The starting design is an 83-residue minibinder that lays two helices against a largely helical patch of an acyltransferase from Pseudomonadota.

Target sequence: MSNLRFGYYLIIEKLLRWSINPRLRSKVLSFTGASIGNNVRIYEINLFNLNEGFSNLHIKDDVHIGTGCRLDLKGTLKIGKGSTLSPSVLILTHADPGSAHNSILAQKYPPHSYGVEIGENCWIGANVTILDGIKIADCTIVAAGAVVNKNFPENSILAGVPAKIISMHK

Starting binder: DDDDDLIDEDEDKSPAALEENMMRAAMLIALMFWGIEQEKDPAKRLKKVKQLLNFVKDVKKVYPAFTMGAVYDPESGKITIVN

Backbone model:
Amino acid sequence: MSNLRFGYYLIIEKLLRWSINPRLRSKVLSFTGASIGNNVRIYEINLFNLNEGFSNLHIKDDVHIGTGCRLDLKGTLKIGKGSTLSPSVLILTHADPGSAHNSILAQKYPPHSYGVEIGENCWIGANVTILDGIKIADCTIVAAGAVVNKNFPENSILAGVPAKIISMHK
Amino acid sequence: DDDDDLIDEDEDKSPAALEENMMRAAMLIALMFWGIEQEKDPAKRLKKVKQLLNFVKDVKKVYPAFTMGAVYDPESGKITIVN
């Protein structure tokens, strides 16, 4: 990607962080390469690692993304129909302990970018962290402040650091 | 899409906030126009043109005082920003 195109995406991202109608923000993201469904509301959020622009972002219909969410777009991020991200959710679609500056930890823990998938009709609570490689199954509820570091069955209610099943719903 | 889909009850509607949001929308329209100018694939370019035209209409629905417009000439393939 040329430096000019990368700068273009950075400027758009900065403008979209400011107050503007959340459905208009969704339409700008769709224009600039994200796959955005109908009736999507995206509040003031941070999108980072824009080397592929916004093309790694895939959001289905009826999704709501609350203010202050931080979405890593180095890997693919998919958010299924009807899902809600509460404020300040962090989603990491890569992990790298410092390969660009030759950290010895990057040799032991090689970088990866598996991406993240959130299923349909999920409710992700405020200040939740979802780590690279996680697939949130359909109809999952994640309590505020949880750190999700493994996969769980559909209809799970998750809580804690690290997240554990605290109950199931139907 | 319905106009109700564009309503956000949480949006600050003070005069200063509306002016700032309209200015951001104008800057986004200018950047989207530049993006169309850079698109070399005719099918992708036409899709972006349609998206920009619809976006300008949607901005006017959300912010009725917004005055910027866009006109597309299908024969020349040119899109023009107007006030």
């Amino acid at each position: 990607m040329s430096n000019l195109r990368f700068g273009y995406y950075l400027i758009i991202e900065k403008l979209l962080r400011w107050s503007i109608n959340p459905r208009l923000r969704s339409k700008v993201l769709s224009f600039t390469g994200a796959s955005i469904g109908n009736n999507v509301r995206i509040y003031e959020i941070n999108l980072f690692n824009l080397n592929e622009g916004f093309s790694n972002l895939h959001i289905k219909d009826d999704v709501h993304i609350g203010t202050g969410c931080r979405l890593d777009l180095k890997g693919t991020l998919k958010i299924g129909k009807g899902s809600t991200l509460s404020p300040s959710v962090l989603i990491l679609t890569h992990a790298d302990p410092g390969s660009a500056h030759n950290s010895i930890l990057a040799q032991k823990y090689p970088p990866h970018s598996y991406g993240v998938e959130i299923g349909e009709n999920c409710w992700i609570g405020a200040n939740v962290t979802i780590l690279d490689g996680i697939k949130i199954a359909d109809c999952t509820i994640v309590a505020a402040g949880a750190v999700v570091n493994k996969n769980f069955p559909e209809n799970s209610i998750l809580a804690g650091v690290p997240a554990k099943i605290i109950s199931m719903h139907k | 899409d319905d106009d109700d889909d564009l309503i956000d009850e949480d949006e600050d509607k003070s005069p200063a906030a509306l002016e700032e949001n309209m200015m951001r929308a104008a800057m986004l329209i200018a950047l989207m126009f530049w993006g169309i100018e850079q698109e070399k694939d005719p099918a992708k370019r036409l899709k972006k043109v349609k998206q920009l035209l619809n976006f300008v209409k949607d901005v006017k629905k959300v912010y009725p005082a917004f005055t910027m417009g866009a006109v597309y000439d299908p024969e020349s393939g040119k899109i023009t920003i107007v006030n």

The binder's first helix sets Met27, Leu28, Leu31 and Trp34 against a hydrophobic stretch of the target that includes Tyr8, Ile12, Leu15 and Leu16. Its second helix covers target Leu24, Lys27 and Phe31, while its acidic N-terminal loop runs past target Asn21, Pro22 and Arg23. All structures and binding effects described here are computed, and none has been tested experimentally.

Each mutant is compared with the reference, the best design so far. The first changes Phe55 to Gly in the binder's second helix, where the ring rests on target Leu24, Lys27 and Val28. Predicted binding is far weaker. The mutant has no reliably modeled pose, probably because glycine both removes a large hydrophobic surface and destabilizes the helix.

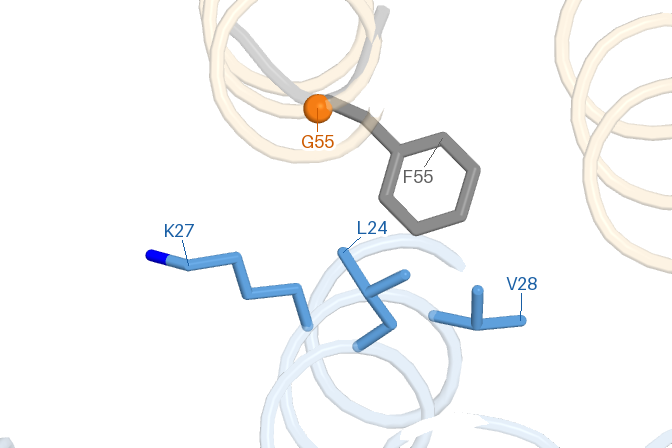
Phe55 to Gly beside target Leu24, Lys27 and Val28, with the old side chain in gray, the new residue in orange and target residues in blue. These views use one predicted model apiece and draw its polar contacts as dashes; the text counts only contacts that most of the models share.

The next mutant combines Arg24 to Val with Asn54 to Glu. In the first helix, Arg24 lies against target Trp18 and hydrogen-bonds to the backbone of Ser19; Asn54, in the second, has no lasting contact. The pair is expected to help and enters the reference. Val24 nestles against target Trp18 and Ile20, binder Asn21 gains a hydrogen bond to target Ser19, and Glu54 makes no regular contact. A compact nonpolar residue may suit this loop better than arginine, though neither substitution is tested alone.

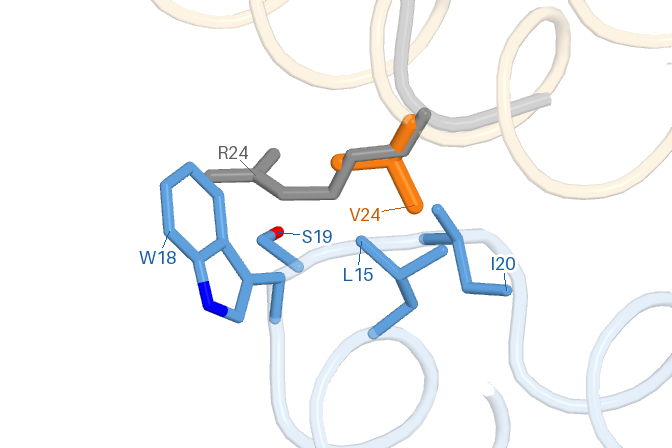
Arg24 to Val, with target Leu15, Trp18, Ser19 and Ile20.

Lys48 to Leu alters a second-helix residue that leans on target Phe31. Predicted binding is essentially unchanged, so the reference stands. Leucine touches the same ring, suggesting that lysine's hydrocarbon portion supplies this contact.

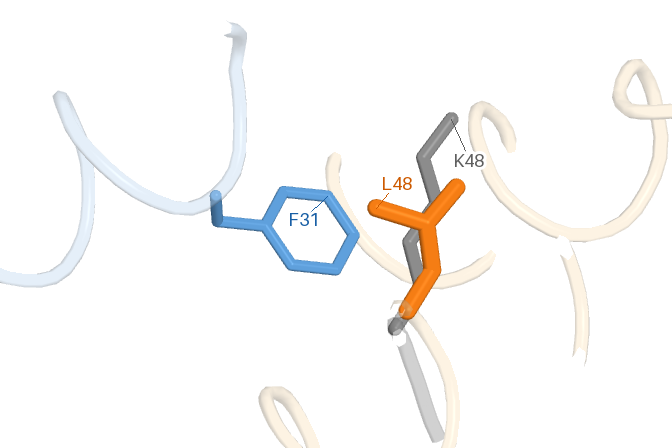
Lys48 to Leu next to target Phe31.

Asp3 to Thr falls in the binder's N-terminal loop, at a position with no persistent target contact. The prediction hardly moves. Threonine likewise finds no partner.

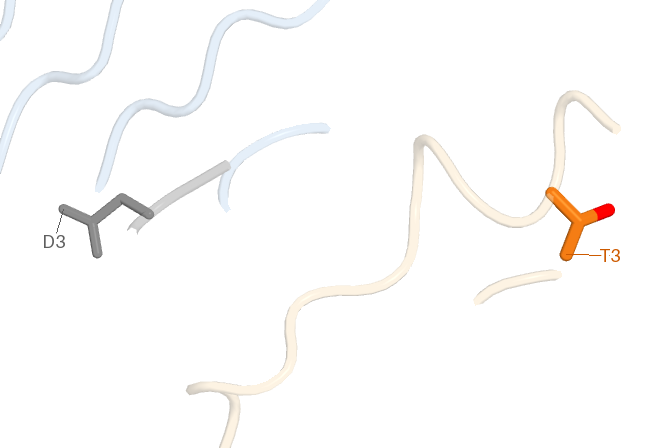
Asp3 to Thr, with the old binder overlaid on the new pose and no target residue near enough to show.

Another mutant pairs Asp5 to Ala with Leu28 to Tyr. Asp5 has no stable contact in the current reference, while Leu28 sits among target Leu15, Leu16 and Val28. There is no clear predicted gain or loss. Ala5 makes a backbone hydrogen bond to target Arg23. Tyr28 meets Leu15, Ile20 and Val28 and hydrogen-bonds to the backbone of Leu15 and Leu16, so the site seems able to accommodate a larger residue.

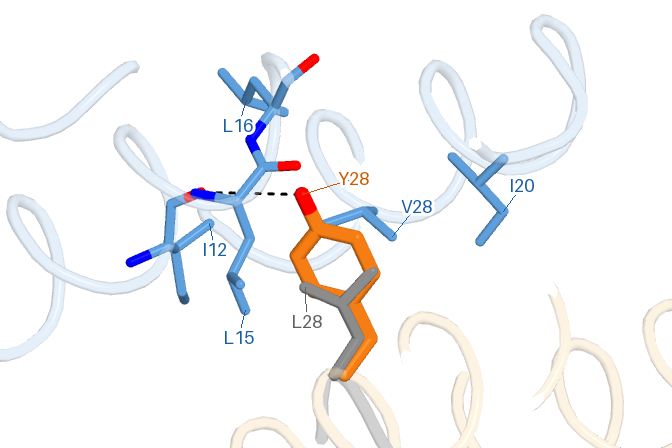
Leu28 to Tyr among target Ile12, Leu15, Leu16, Ile20 and Val28.

Leu28 to Val revisits that site, together with Asp58 to Gln, which replaces the second helix's salt-bridge partner for target Lys27. The result is a large predicted loss. Val28 reaches target Val28 but neither leucine, and Gln58 only grazes Lys27. Binder Leu31 and Ile36 also lose contacts. Poorer hydrophobic filling, the missing charge pair or both could be responsible.

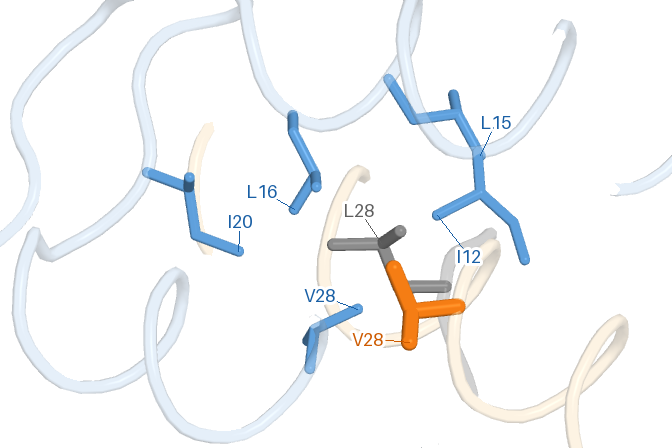
Leu28 to Val, with target Ile12, Leu15, Leu16, Ile20 and Val28.

Met23 to Ile and Met32 to Trp both alter the first helix, where Met23 touches target Trp18 and Met32 touches target Phe31. Together they are expected to hurt badly. Ile23 loses hold of Trp18. Trp32 still meets Phe31, but binder Ile36 and Lys48 no longer do, hinting that the bulky ring displaces its neighbors.

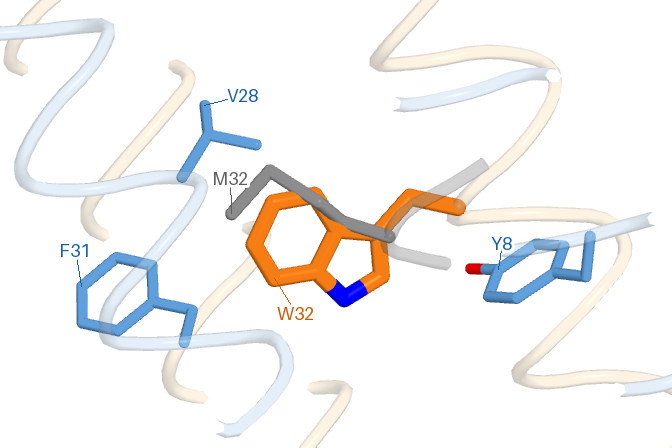
Met32 to Trp near target Tyr8, Val28 and Phe31.

Asp4 to Tyr changes another N-terminal residue that lacks a regular target partner. Predicted binding stays about level. The tyrosine does not engage the target either, so its ring has little to offer here.

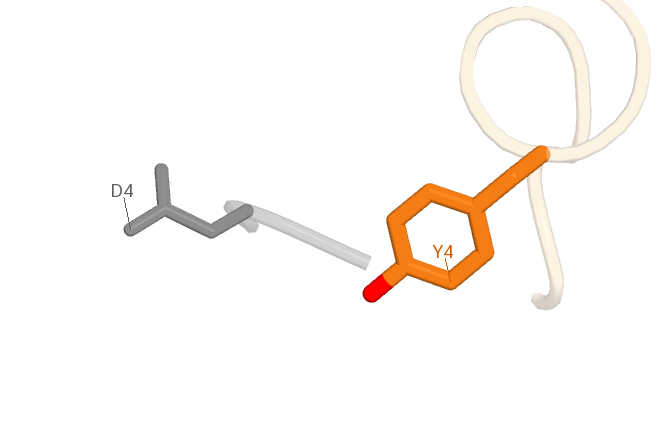
Asp4 to Tyr, with the old binder superimposed on the new pose and no target residue within drawing range.

Lys48 to Arg and Gln51 to Ile replace two second-helix residues that lie against target Phe31. Predicted binding is weaker. Both new side chains still touch Phe31, and Arg48 adds a hydrogen bond to its backbone, while binder Phe55 slips off target Lys27. That slip may matter, but the contacts do not settle the cause or single out either substitution.

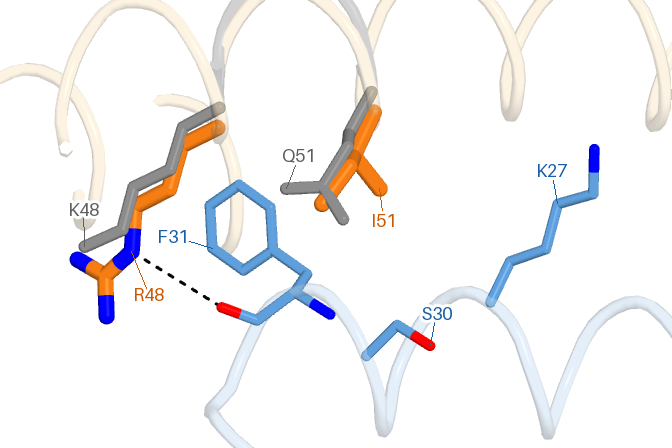
Gln51 to Ile and Lys48 to Arg beside target Lys27, Ser30 and Phe31.

Gly35 to Asp adds a side chain in the first helix, where glycine merely brushes target Tyr8. This brings a predicted gain, and the mutant becomes the reference. Asp35 forms a salt bridge with target Arg5, hydrogen-bonds to Tyr8 and fits against Tyr8 and Phe31. The backbone of binder Leu31 gives up its own hydrogen bond to Tyr8, but filling the space with a complementary charge apparently more than compensates.

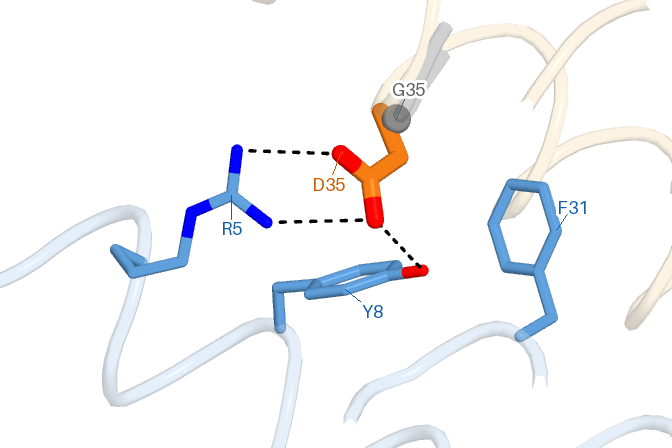
Gly35 to Asp, with target Arg5, Tyr8 and Phe31.

Met32 to Trp is now tried alone, again replacing the methionine that rests on target Phe31. Predicted binding is much weaker. Tryptophan keeps that contact, but binder Asp35, Ile36 and Lys48 all lose theirs with Phe31. A salt bridge appears between binder Glu54 and target Lys27 without rescuing the mutant. Crowding is the likely cause, and it could also account for the earlier double mutant with Ile23.

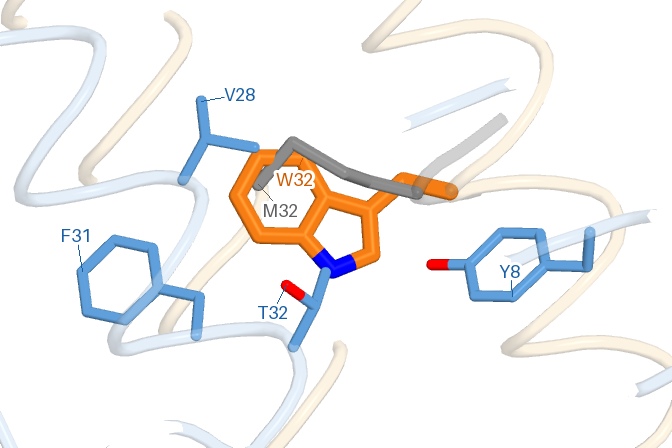
Met32 to Trp alongside target Tyr8, Val28, Phe31 and Thr32.

Glu11 to Asp shortens a binder loop residue that lies against target Asn21 and hydrogen-bonds to it. The substitution is expected neither to help nor to hurt. Aspartate loses the packing but keeps the hydrogen bond, which seems sufficient.

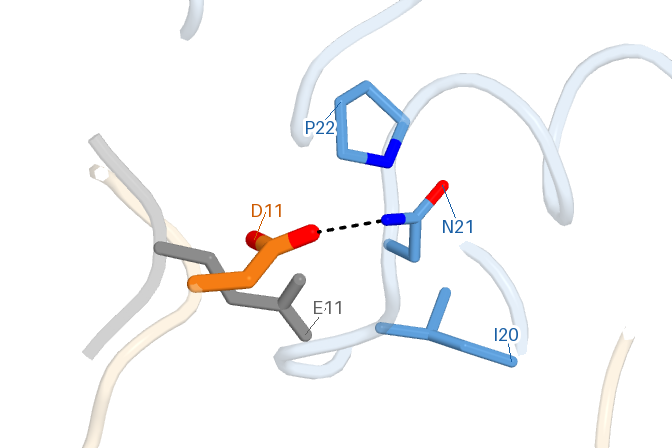
Glu11 to Asp near target Ile20, Asn21 and Pro22.

Ala17 to Asn and Lys57 to Glu change one position in each helix, neither in consistent contact with the target. Predicted binding remains much the same. Asn17 gains a hydrogen bond to target Ser19, Glu57 stays unengaged, and binder Glu11 stops packing against target Asn21. A peripheral hydrogen bond may be worth little when water can satisfy the same groups.

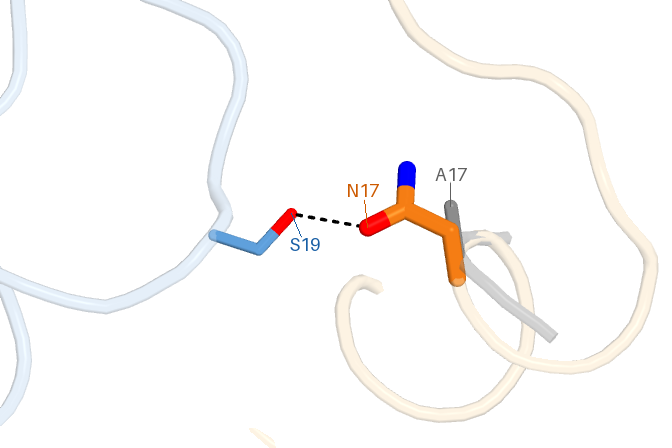
Ala17 to Asn beside target Ser19.

Glu20 to Arg comes with Val62 to Leu. Glu20, in the first helix, skims target Ser19, and Val62, in the second, rests on target Asn21 and Leu24. The predicted effect is negligible. Arg20 only brushes Trp18 and Ser19, while Leu62 keeps valine's partners. Binder Val24 and Trp34 gain contacts and Phe55 and Tyr63 lose some, changes that may offset each other.

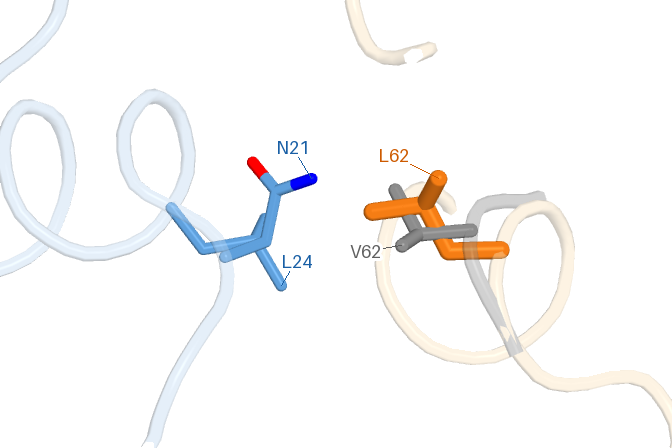
Val62 to Leu against target Asn21 and Leu24.

Asp5 to Ala returns, paired with Leu31 to Ala. In this reference, the backbone of Asp5 hydrogen-bonds to target Arg23, and Leu31 lies across target Tyr8, Ile11 and Ile12. Predicted binding shows no real change. Ala5 preserves the backbone bond, while Ala31 retains only Tyr8. The contacts do not explain why losing both isoleucines is tolerated.

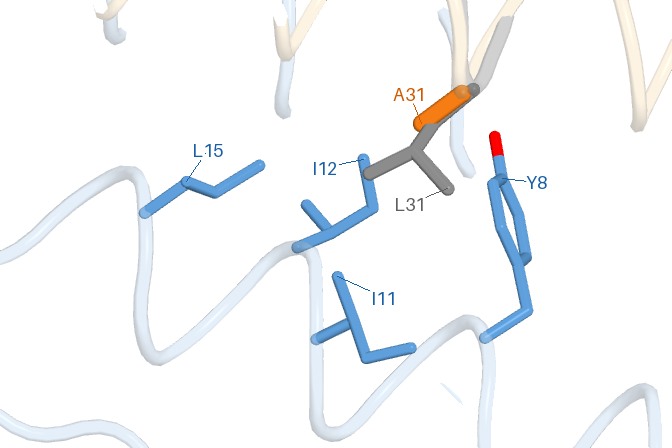
Leu31 to Ala, with target Tyr8, Ile11, Ile12 and Leu15.

The best design overall carries Arg24 to Val, Asn54 to Glu and Gly35 to Asp. Its predicted binding is far stronger than that of the starting design, and its interface is modeled with confidence.

Final binder: DDDDDLIDEDEDKSPAALEENMMVAAMLIALMFWDIEQEKDPAKRLKKVKQLLEFVKDVKKVYPAFTMGAVYDPESGKITIVN

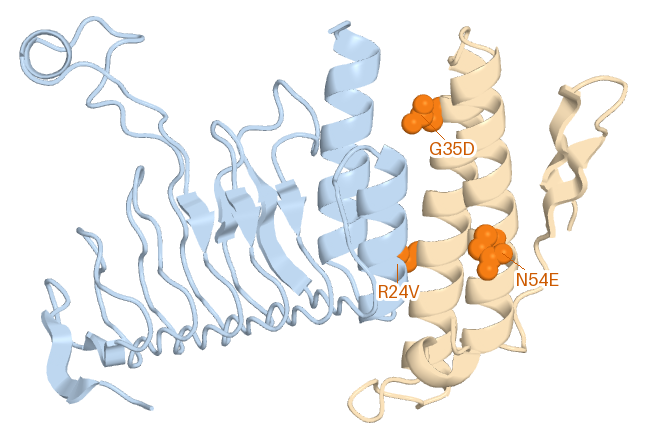
The whole final complex, with the target in pale blue, the binder in pale orange and side chains that differ from the start as orange spheres.

For this target, the predictions favor well-fitted hydrophobic packing supported by acidic residues near its positive charges. They favor a large hydrophobe such as Phe at binder position 55, over target Leu24, Lys27 and Val28, and Asp at 35, facing target Arg5 and Tyr8. Position 32 does better with flexible Met against target Phe31. On the evidence of paired substitutions, they also favor Val at 24 by target Trp18 and Ile20, accompanied by Glu54, and keeping Leu or Tyr at 28 along with Asp58 opposite target Lys27.

The binder's N-terminal positions tolerate the substitutions tried, and extra peripheral hydrogen bonds bring no evident predicted gain. The changes to avoid are Gly at 55, Trp at 32, Val28 combined with Gln58, and Arg48 combined with Ile51.